Designing a helical minibinder against dual specificity protein phosphatase 23

A phosphatase is built to handle a charged phosphate group, so the surface around its catalytic site is rich in polar chemistry. On dual specificity protein phosphatase 23, the loops at this site mix acidic and basic side chains and histidines with aromatic and aliphatic groups. A binder must cover the nonpolar patches while compensating the polar groups for the water it displaces. Every structure and effect described here is a computed prediction, and none rests on a binding measurement.

The target sequence: MPPVPPHNFSWVEPDLLAGMALPRLPAHYQYLYENGIRHLVTLTEHKPPYHDTCPGITFHRIRIQDFCPPSLEQIKTFLKIVEDATAKREGVAVHCLHGYGRTGTMLACYLVKSRRITGVDAIHEIRQLRHGSIETTEQEKAVIQFHHHIK

The starting binder: GLQALRAELRQLSIAVEDGGPTPAEIPVIRRRLRRLKRVLEREARRYQRLARRSRSRERRSFYRDEHREYRAMVGTINFTLSYLPEIEEWHRQQ

Folding the sequences together gives this model.
Amino acid sequence: MPPVPPHNFSWVEPDLLAGMALPRLPAHYQYLYENGIRHLVTLTEHKPPYHDTCPGITFHRIRIQDFCPPSLEQIKTFLKIVEDATAKREGVAVHCLHGYGRTGTMLACYLVKSRRITGVDAIHEIRQLRHGSIETTEQEKAVIQFHHHIK
Amino acid sequence: GLQALRAELRQLSIAVEDGGPTPAEIPVIRRRLRRLKRVLEREARRYQRLARRSRSRERRSFYRDEHREYRAMVGTINFTLSYLPEIEEWHRQQ
């Protein structure tokens, strides 16, 4: 069976950072590995199926309840994973259930720091890149608050 | 209200996240998701109408935010419903 992209897979930073839905087939992990992903950041409350079948991908868990914002510490943990991976030129995929709420919130926080833009601008940008990103007012506030924290 | 509906959807989403439901559980989950979707779509339409008819800028903003949140939950249900057949296929291949 050939590698298959996870649902809703798309790059936010080419070859370095992608968002996606829950991976649930070995072919999804094969696709990630073949496309340079070496780190999987899981935001779901439970581990995705087959997460341990690809030893070339390091599994990172940052558990966030659905429809809830990440904490500041969870944002910092995510960004450190991405920064460390980028220093090694390794790709990162981040996911939740369908790849928009919790995933979009983390990706917006990445844009705030990496591109030095406001939370509002990052929310706008991620919604253009991944339509439907950031599902709740609490998630929007987390991105805005993160920007205020680091400026 | 919104919080009770979020809680119900969260529980159904967790059941699907946890490595997939058994074949016997799938029809029950599908039925509950479809029932919940109808409720959420009704609430989304209600807040859309309230936003369109409100004369207050503050009330319109509140109603639009509520509408967006109900639509997001409908989106989660649509994705979850599309995932259930893939779990069924996985069970058939076992």

The binder has 94 residues and meets the target mainly through its first and third helices. Each round mutates the template, meaning the best design so far, and is judged against it. Target residues are labelled as such, and all others belong to the binder.

The first round tests R6Q/T76L/Y83T. R6, on helix 1, forms a salt bridge with target E138. On helix 3, T76 lies against target F67 and hydrogen-bonds to target H98, while Y83 rests on target L22 and R24. The modelled interaction gets stronger, and this variant becomes the template. Q6 now touches target F67, L76 contacts target F67, H98 and E135, and T83 only grazes target H7. Extra nonpolar contact may help, but the gain cannot be assigned to any one mutation.

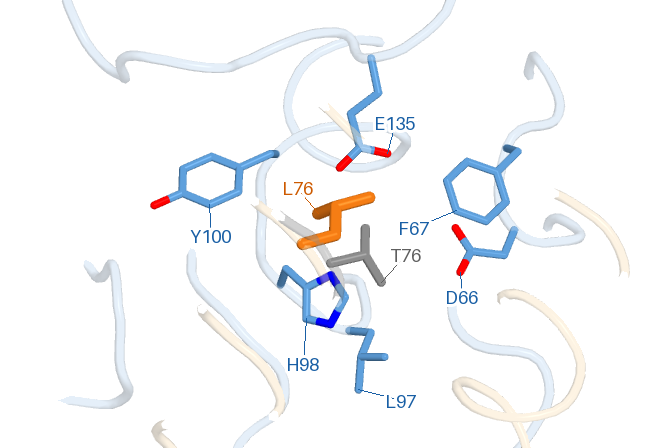
T76L beside target F67, L97, H98 and E135, with the old side chain in gray, the new one in orange and target residues in blue. Here and below, any dashes link polar atoms that lie close in one sampled model; some don't hold up in repeat predictions, and the text doesn't count them.

Next comes E17T/M73Y. E17, on helix 1, touches target L22, T44 and L97 and hydrogen-bonds to the backbone of target E45, while M73, on helix 3, leans on target F67. The pair is predicted to destabilize the complex greatly and is dropped. No reliable binding geometry emerges. Threonine may be too short to reach the backbone, or tyrosine too bulky for its place.

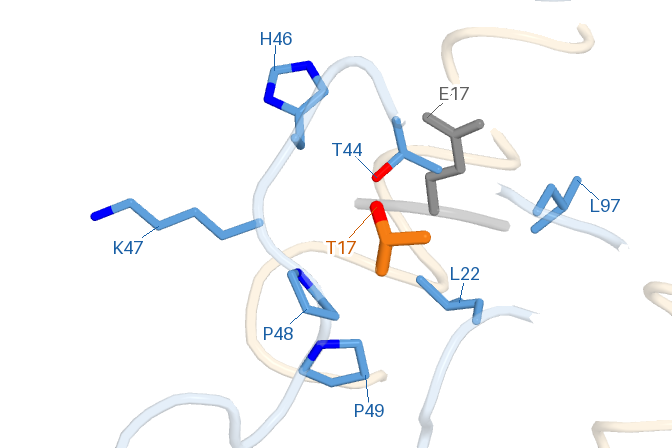
E17T with target L22, T44, H46 and L97.

S82D alters a helix 3 serine that has no lasting contact with the target. The variant is predicted to bind more weakly, so serine stays. D82 finds no partner either, and contacts do not explain the loss, although aspartate is generally unfavorable within a helix.

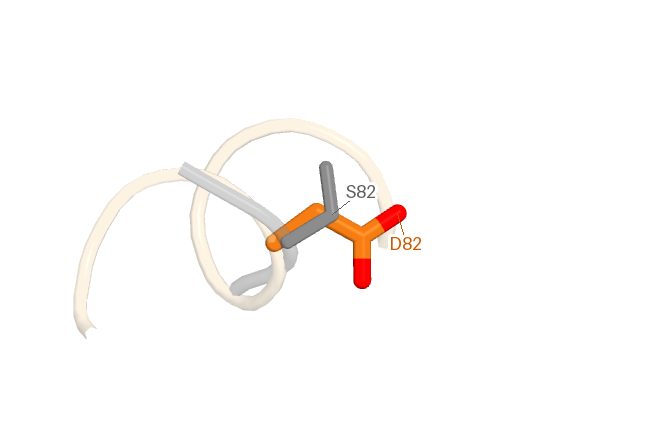
S82D, with no target residue near enough to draw.

L76T restores threonine where leucine touches target F67, H98 and E135. The modelled interaction is essentially unchanged, and the template keeps leucine. T76 contacts and hydrogen-bonds to target H98, which may offset the lost packing. Leucine alone is therefore unlikely to account for the first round's gain.

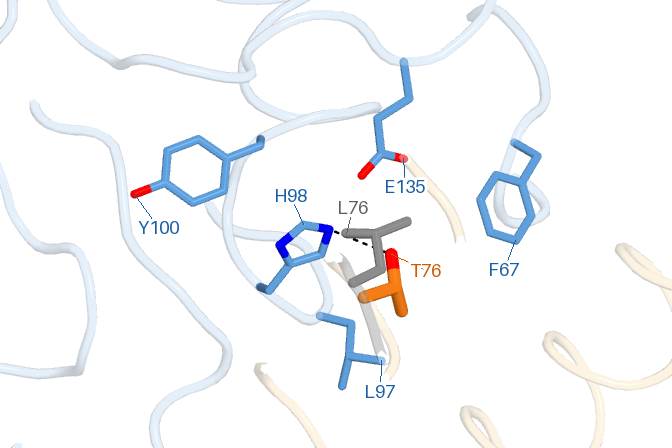
L76T among target F67, L97, H98 and E135.

In I14V/T80V, the helix 1 isoleucine starts out against target E45, and the helix 3 threonine hydrogen-bonds to target H98. This design is predicted to bind much more tightly and takes over as the template. V14 merely brushes target E45 and H46, V80 brushes target L97, and E17 gains contact with target H46. Trimming residue 14 may let E17 settle against that loop, though the light new contacts explain little and neither mutation is tested alone.

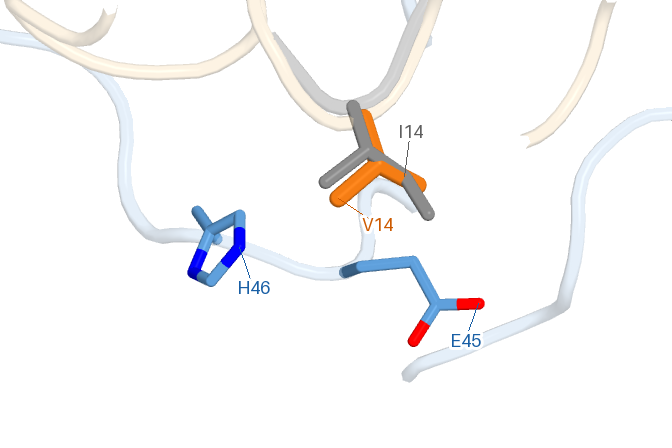
I14V next to target E45 and H46.

E17M/R68K follows. E17 now lies against target L22, T44 and H46 and hydrogen-bonds to the backbone of target E45 and H46. R68, on helix 3, sits near the like charge of target R127. The modelled interaction gets far weaker, and both mutations are discarded. The binder shifts: M17 touches target L97 and makes a backbone hydrogen bond with target R24, K68 has no stable partner, and R10 loses its hold on target Q65 and the backbone of target D66. Methionine cannot reproduce a carboxylate's hydrogen bonds, a plausible cause of the slip.

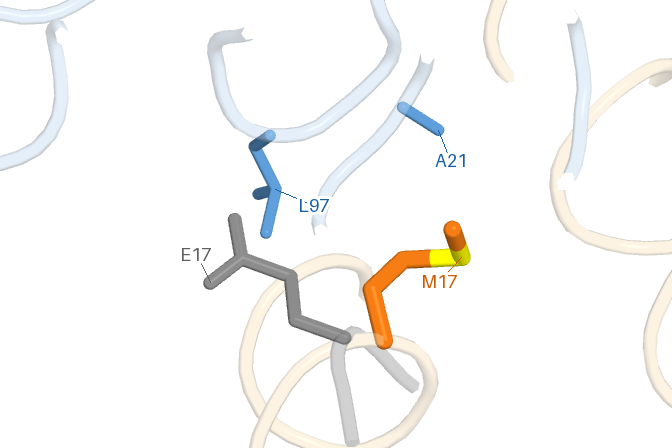
E17M near target A21 and L97, with the old binder superimposed on the new pose.

L76A shortens the leucine, which in this template contacts target F67, L97 and H98. A large destabilization of the complex is predicted, and leucine remains. A76 reaches only target H98, while V16 loses target L97 and E17 loses target H46. A methyl group probably leaves this spot underfilled, loosening helix 1 as well.

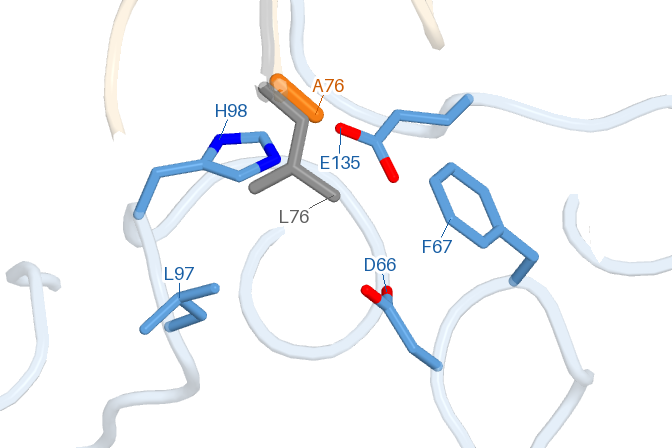
L76A facing target F67, L97 and H98.

The next round combines L9F/E17N/R68Y. L9, on helix 1, rests on target F67, E17 holds the backbone of target E45 and H46, and R68 neighbors target R127. Much weaker binding is predicted, leaving the template as it is. The model cannot place this variant with confidence. Asparagine is shorter than glutamate and uncharged, but either new aromatic ring could also be responsible.

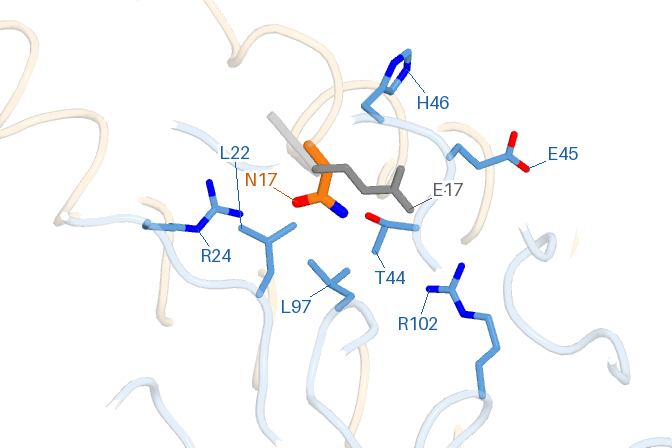
E17N near target T44, E45, H46 and R102, with the variant overlaid on the earlier design's pose.

L76S puts a small polar residue in place of the leucine lying against target F67, L97 and H98. The modelled interaction gets weaker, so the mutation is not kept. S76 barely reaches those residues, and E17 again loses target H46. Like alanine, serine seems too small, though its hydroxyl may soften the loss. Threonine, tolerated on an earlier template, offers more bulk along with a hydrogen bond.

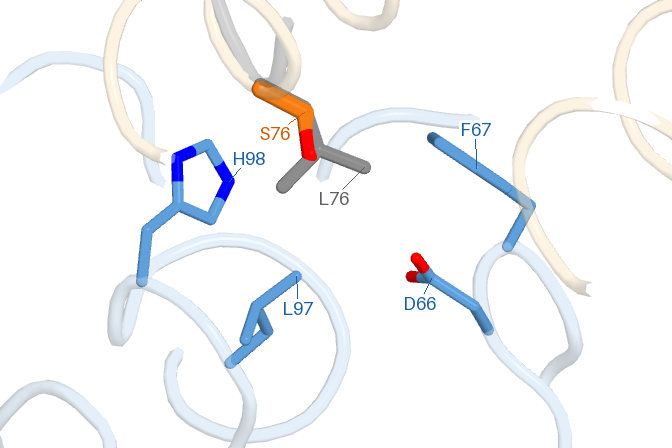
L76S with target D66, F67, L97 and H98.

R10W/E69Q/Q94P spans the binder. R10, on helix 1, touches target Q65 and hydrogen-bonds to the backbone of target D66. E69, on helix 3, contacts target T136 and hydrogen-bonds to both backbone and side chain of target T137. The terminal Q94 has no regular partner. Predicted binding stays about level, and the template is retained. W10 lies on target Q65 and D66, Q69 keeps the backbone bond and touches target T136 and T137, and P94 stays free. Added packing may balance the lost hydrogen bonds.

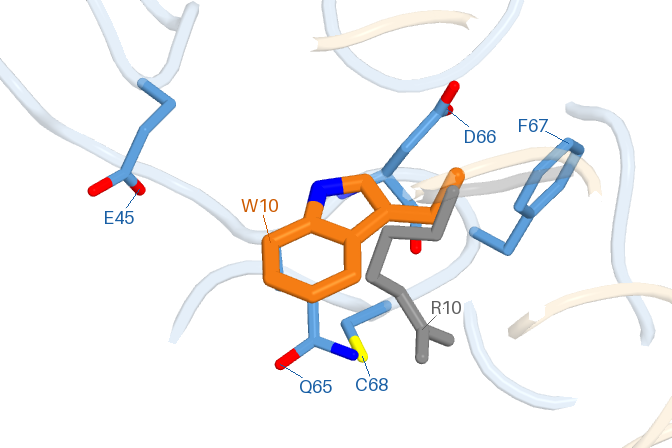
R10W alongside target Q65, D66 and F67.

A72H replaces a helix 3 alanine that sits against target E135. It is predicted to destabilize the complex severely, and alanine is kept. No trustworthy pose results. Since this is a lone mutation, a reasonable inference is that the helix lies too close to the target here to admit a large side chain.

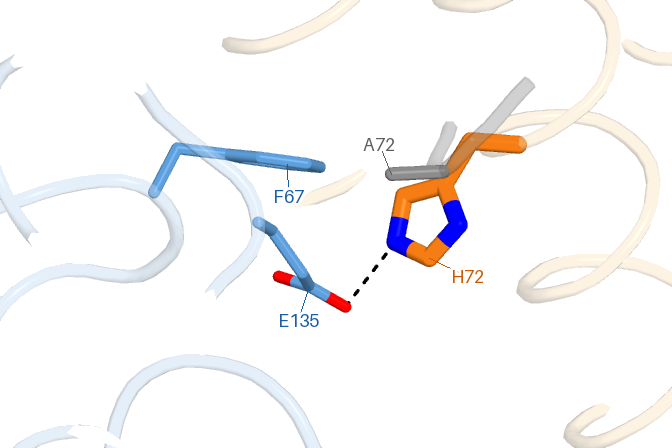
A72H near target F67 and E135.

E66R reverses the charge of a helix 3 residue with no persistent target contact. The variant is predicted to bind more tightly and becomes the template. R66 also stays out of contact, so direct interactions cannot explain the gain. Longer-range electrostatics or a steadier helix might contribute.

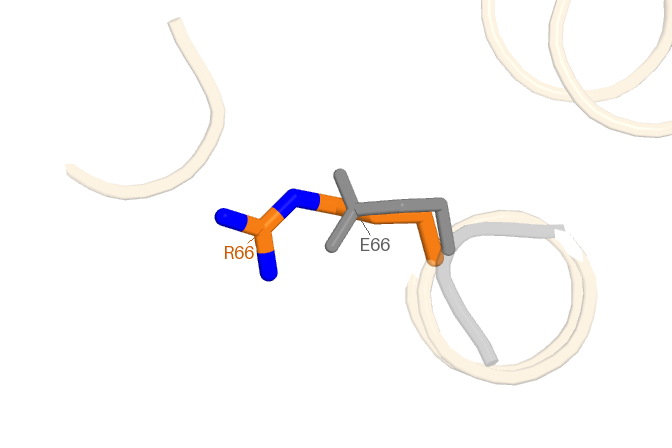
E66R, with no target residue within drawing range.

In S13Y/E86F, the helix 1 serine lightly touches target D66 and L97, and the helix 3 glutamate contacts and hydrogen-bonds to target H7. The modelled interaction weakens sharply, and neither change is adopted. The binder's placement becomes uncertain. Tyrosine may crowd the interface, and phenylalanine cannot keep the hydrogen bond.

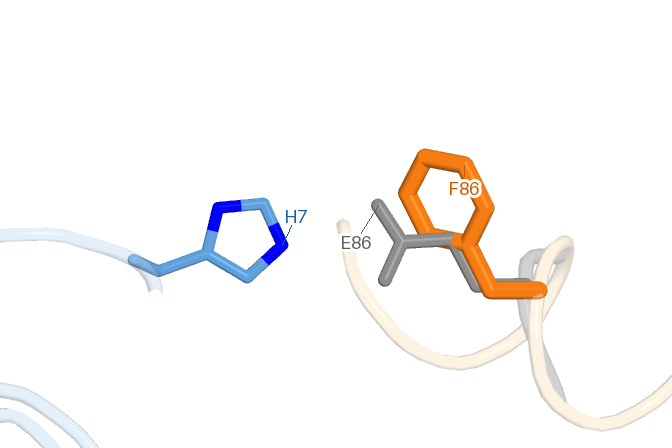
E86F by target H7, with the variant overlaid on the earlier design's pose.

E17L/E86A changes the glutamate bonded to the backbone of target E45 and H46 together with the one bonded to target H7. Binding is predicted to be far weaker, so both glutamates stay. No dependable pose is found, plausibly because nonpolar side chains remove polar anchors from both helices at once.

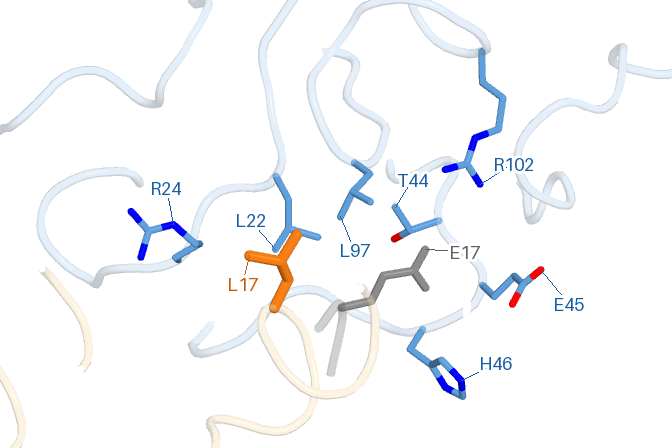
E17L near target L22, T44, E45, H46 and R102.

A72R/E86D/W90Y lies entirely on helix 3. A72 adjoins target E135, E86 bonds to target H7, and W90 both rests on and hydrogen-bonds to target Y50. The complex is predicted to be strongly destabilized, and the template stands. The model settles on no convincing arrangement. Crowding at position 72 would fit the histidine result, although the smaller residues at 86 and 90 may also fall short of their partners.

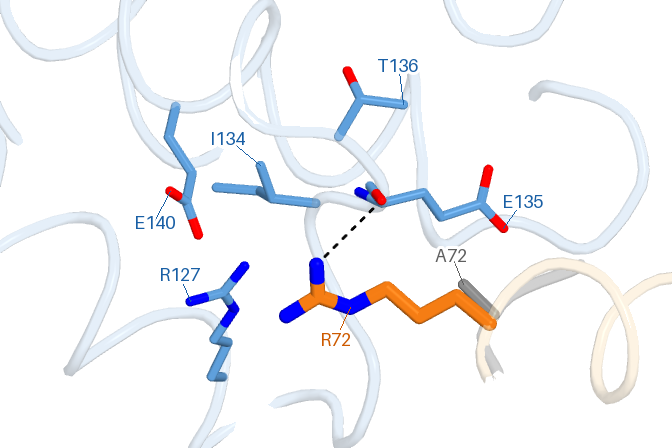
A72R among target R127, E135, T136 and E140.

The best design overall carries R6Q/I14V/E66R/T76L/T80V/Y83T. It has a confidently modelled interface and is predicted to bind much more tightly than the starting binder.

Its sequence: GLQALQAELRQLSVAVEDGGPTPAEIPVIRRRLRRLKRVLEREARRYQRLARRSRSRERRSFYRDRHREYRAMVGLINFVLSTLPEIEEWHRQQ

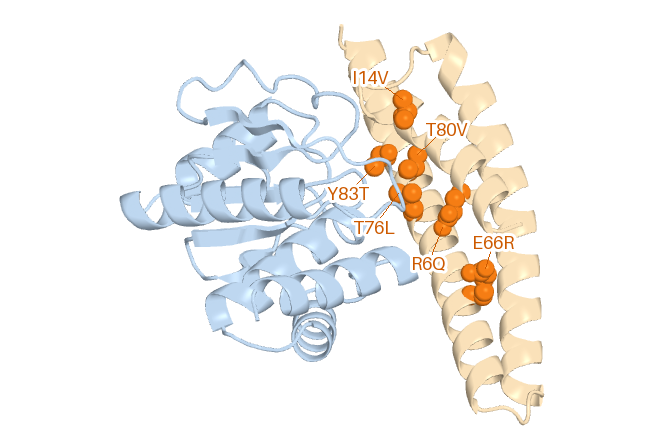
The final complex, with the target in pale blue, the binder in pale orange and side chains that differ from the start as orange spheres.

The predictions favor a nonpolar center held between polar anchors. L9, M73 and L76 cover target F67, while L76 and F79 meet target H98. Position 76 suits leucine, and threonine appears workable, but alanine and serine are best avoided. Position 72, against target E135, should stay small. Valines at 14 and 80 are favored as a pair, and arginine is preferred to glutamate at 66, just as serine is to aspartate at 82, for reasons the contacts do not reveal.

Around this center, the models favor glutamate at 17 for the backbone of target E45 and H46, and glutamate at 86 for target H7. Every variant replacing either is predicted to bind far more weakly, though always with other mutations present. W90 against target Y50 completes that end of the interface, while positions 10 and 69 appear more tolerant. The main risks the predictions suggest are stripping out the glutamate anchors, underfilling position 76 and adding bulk where the helices already lie close to the target.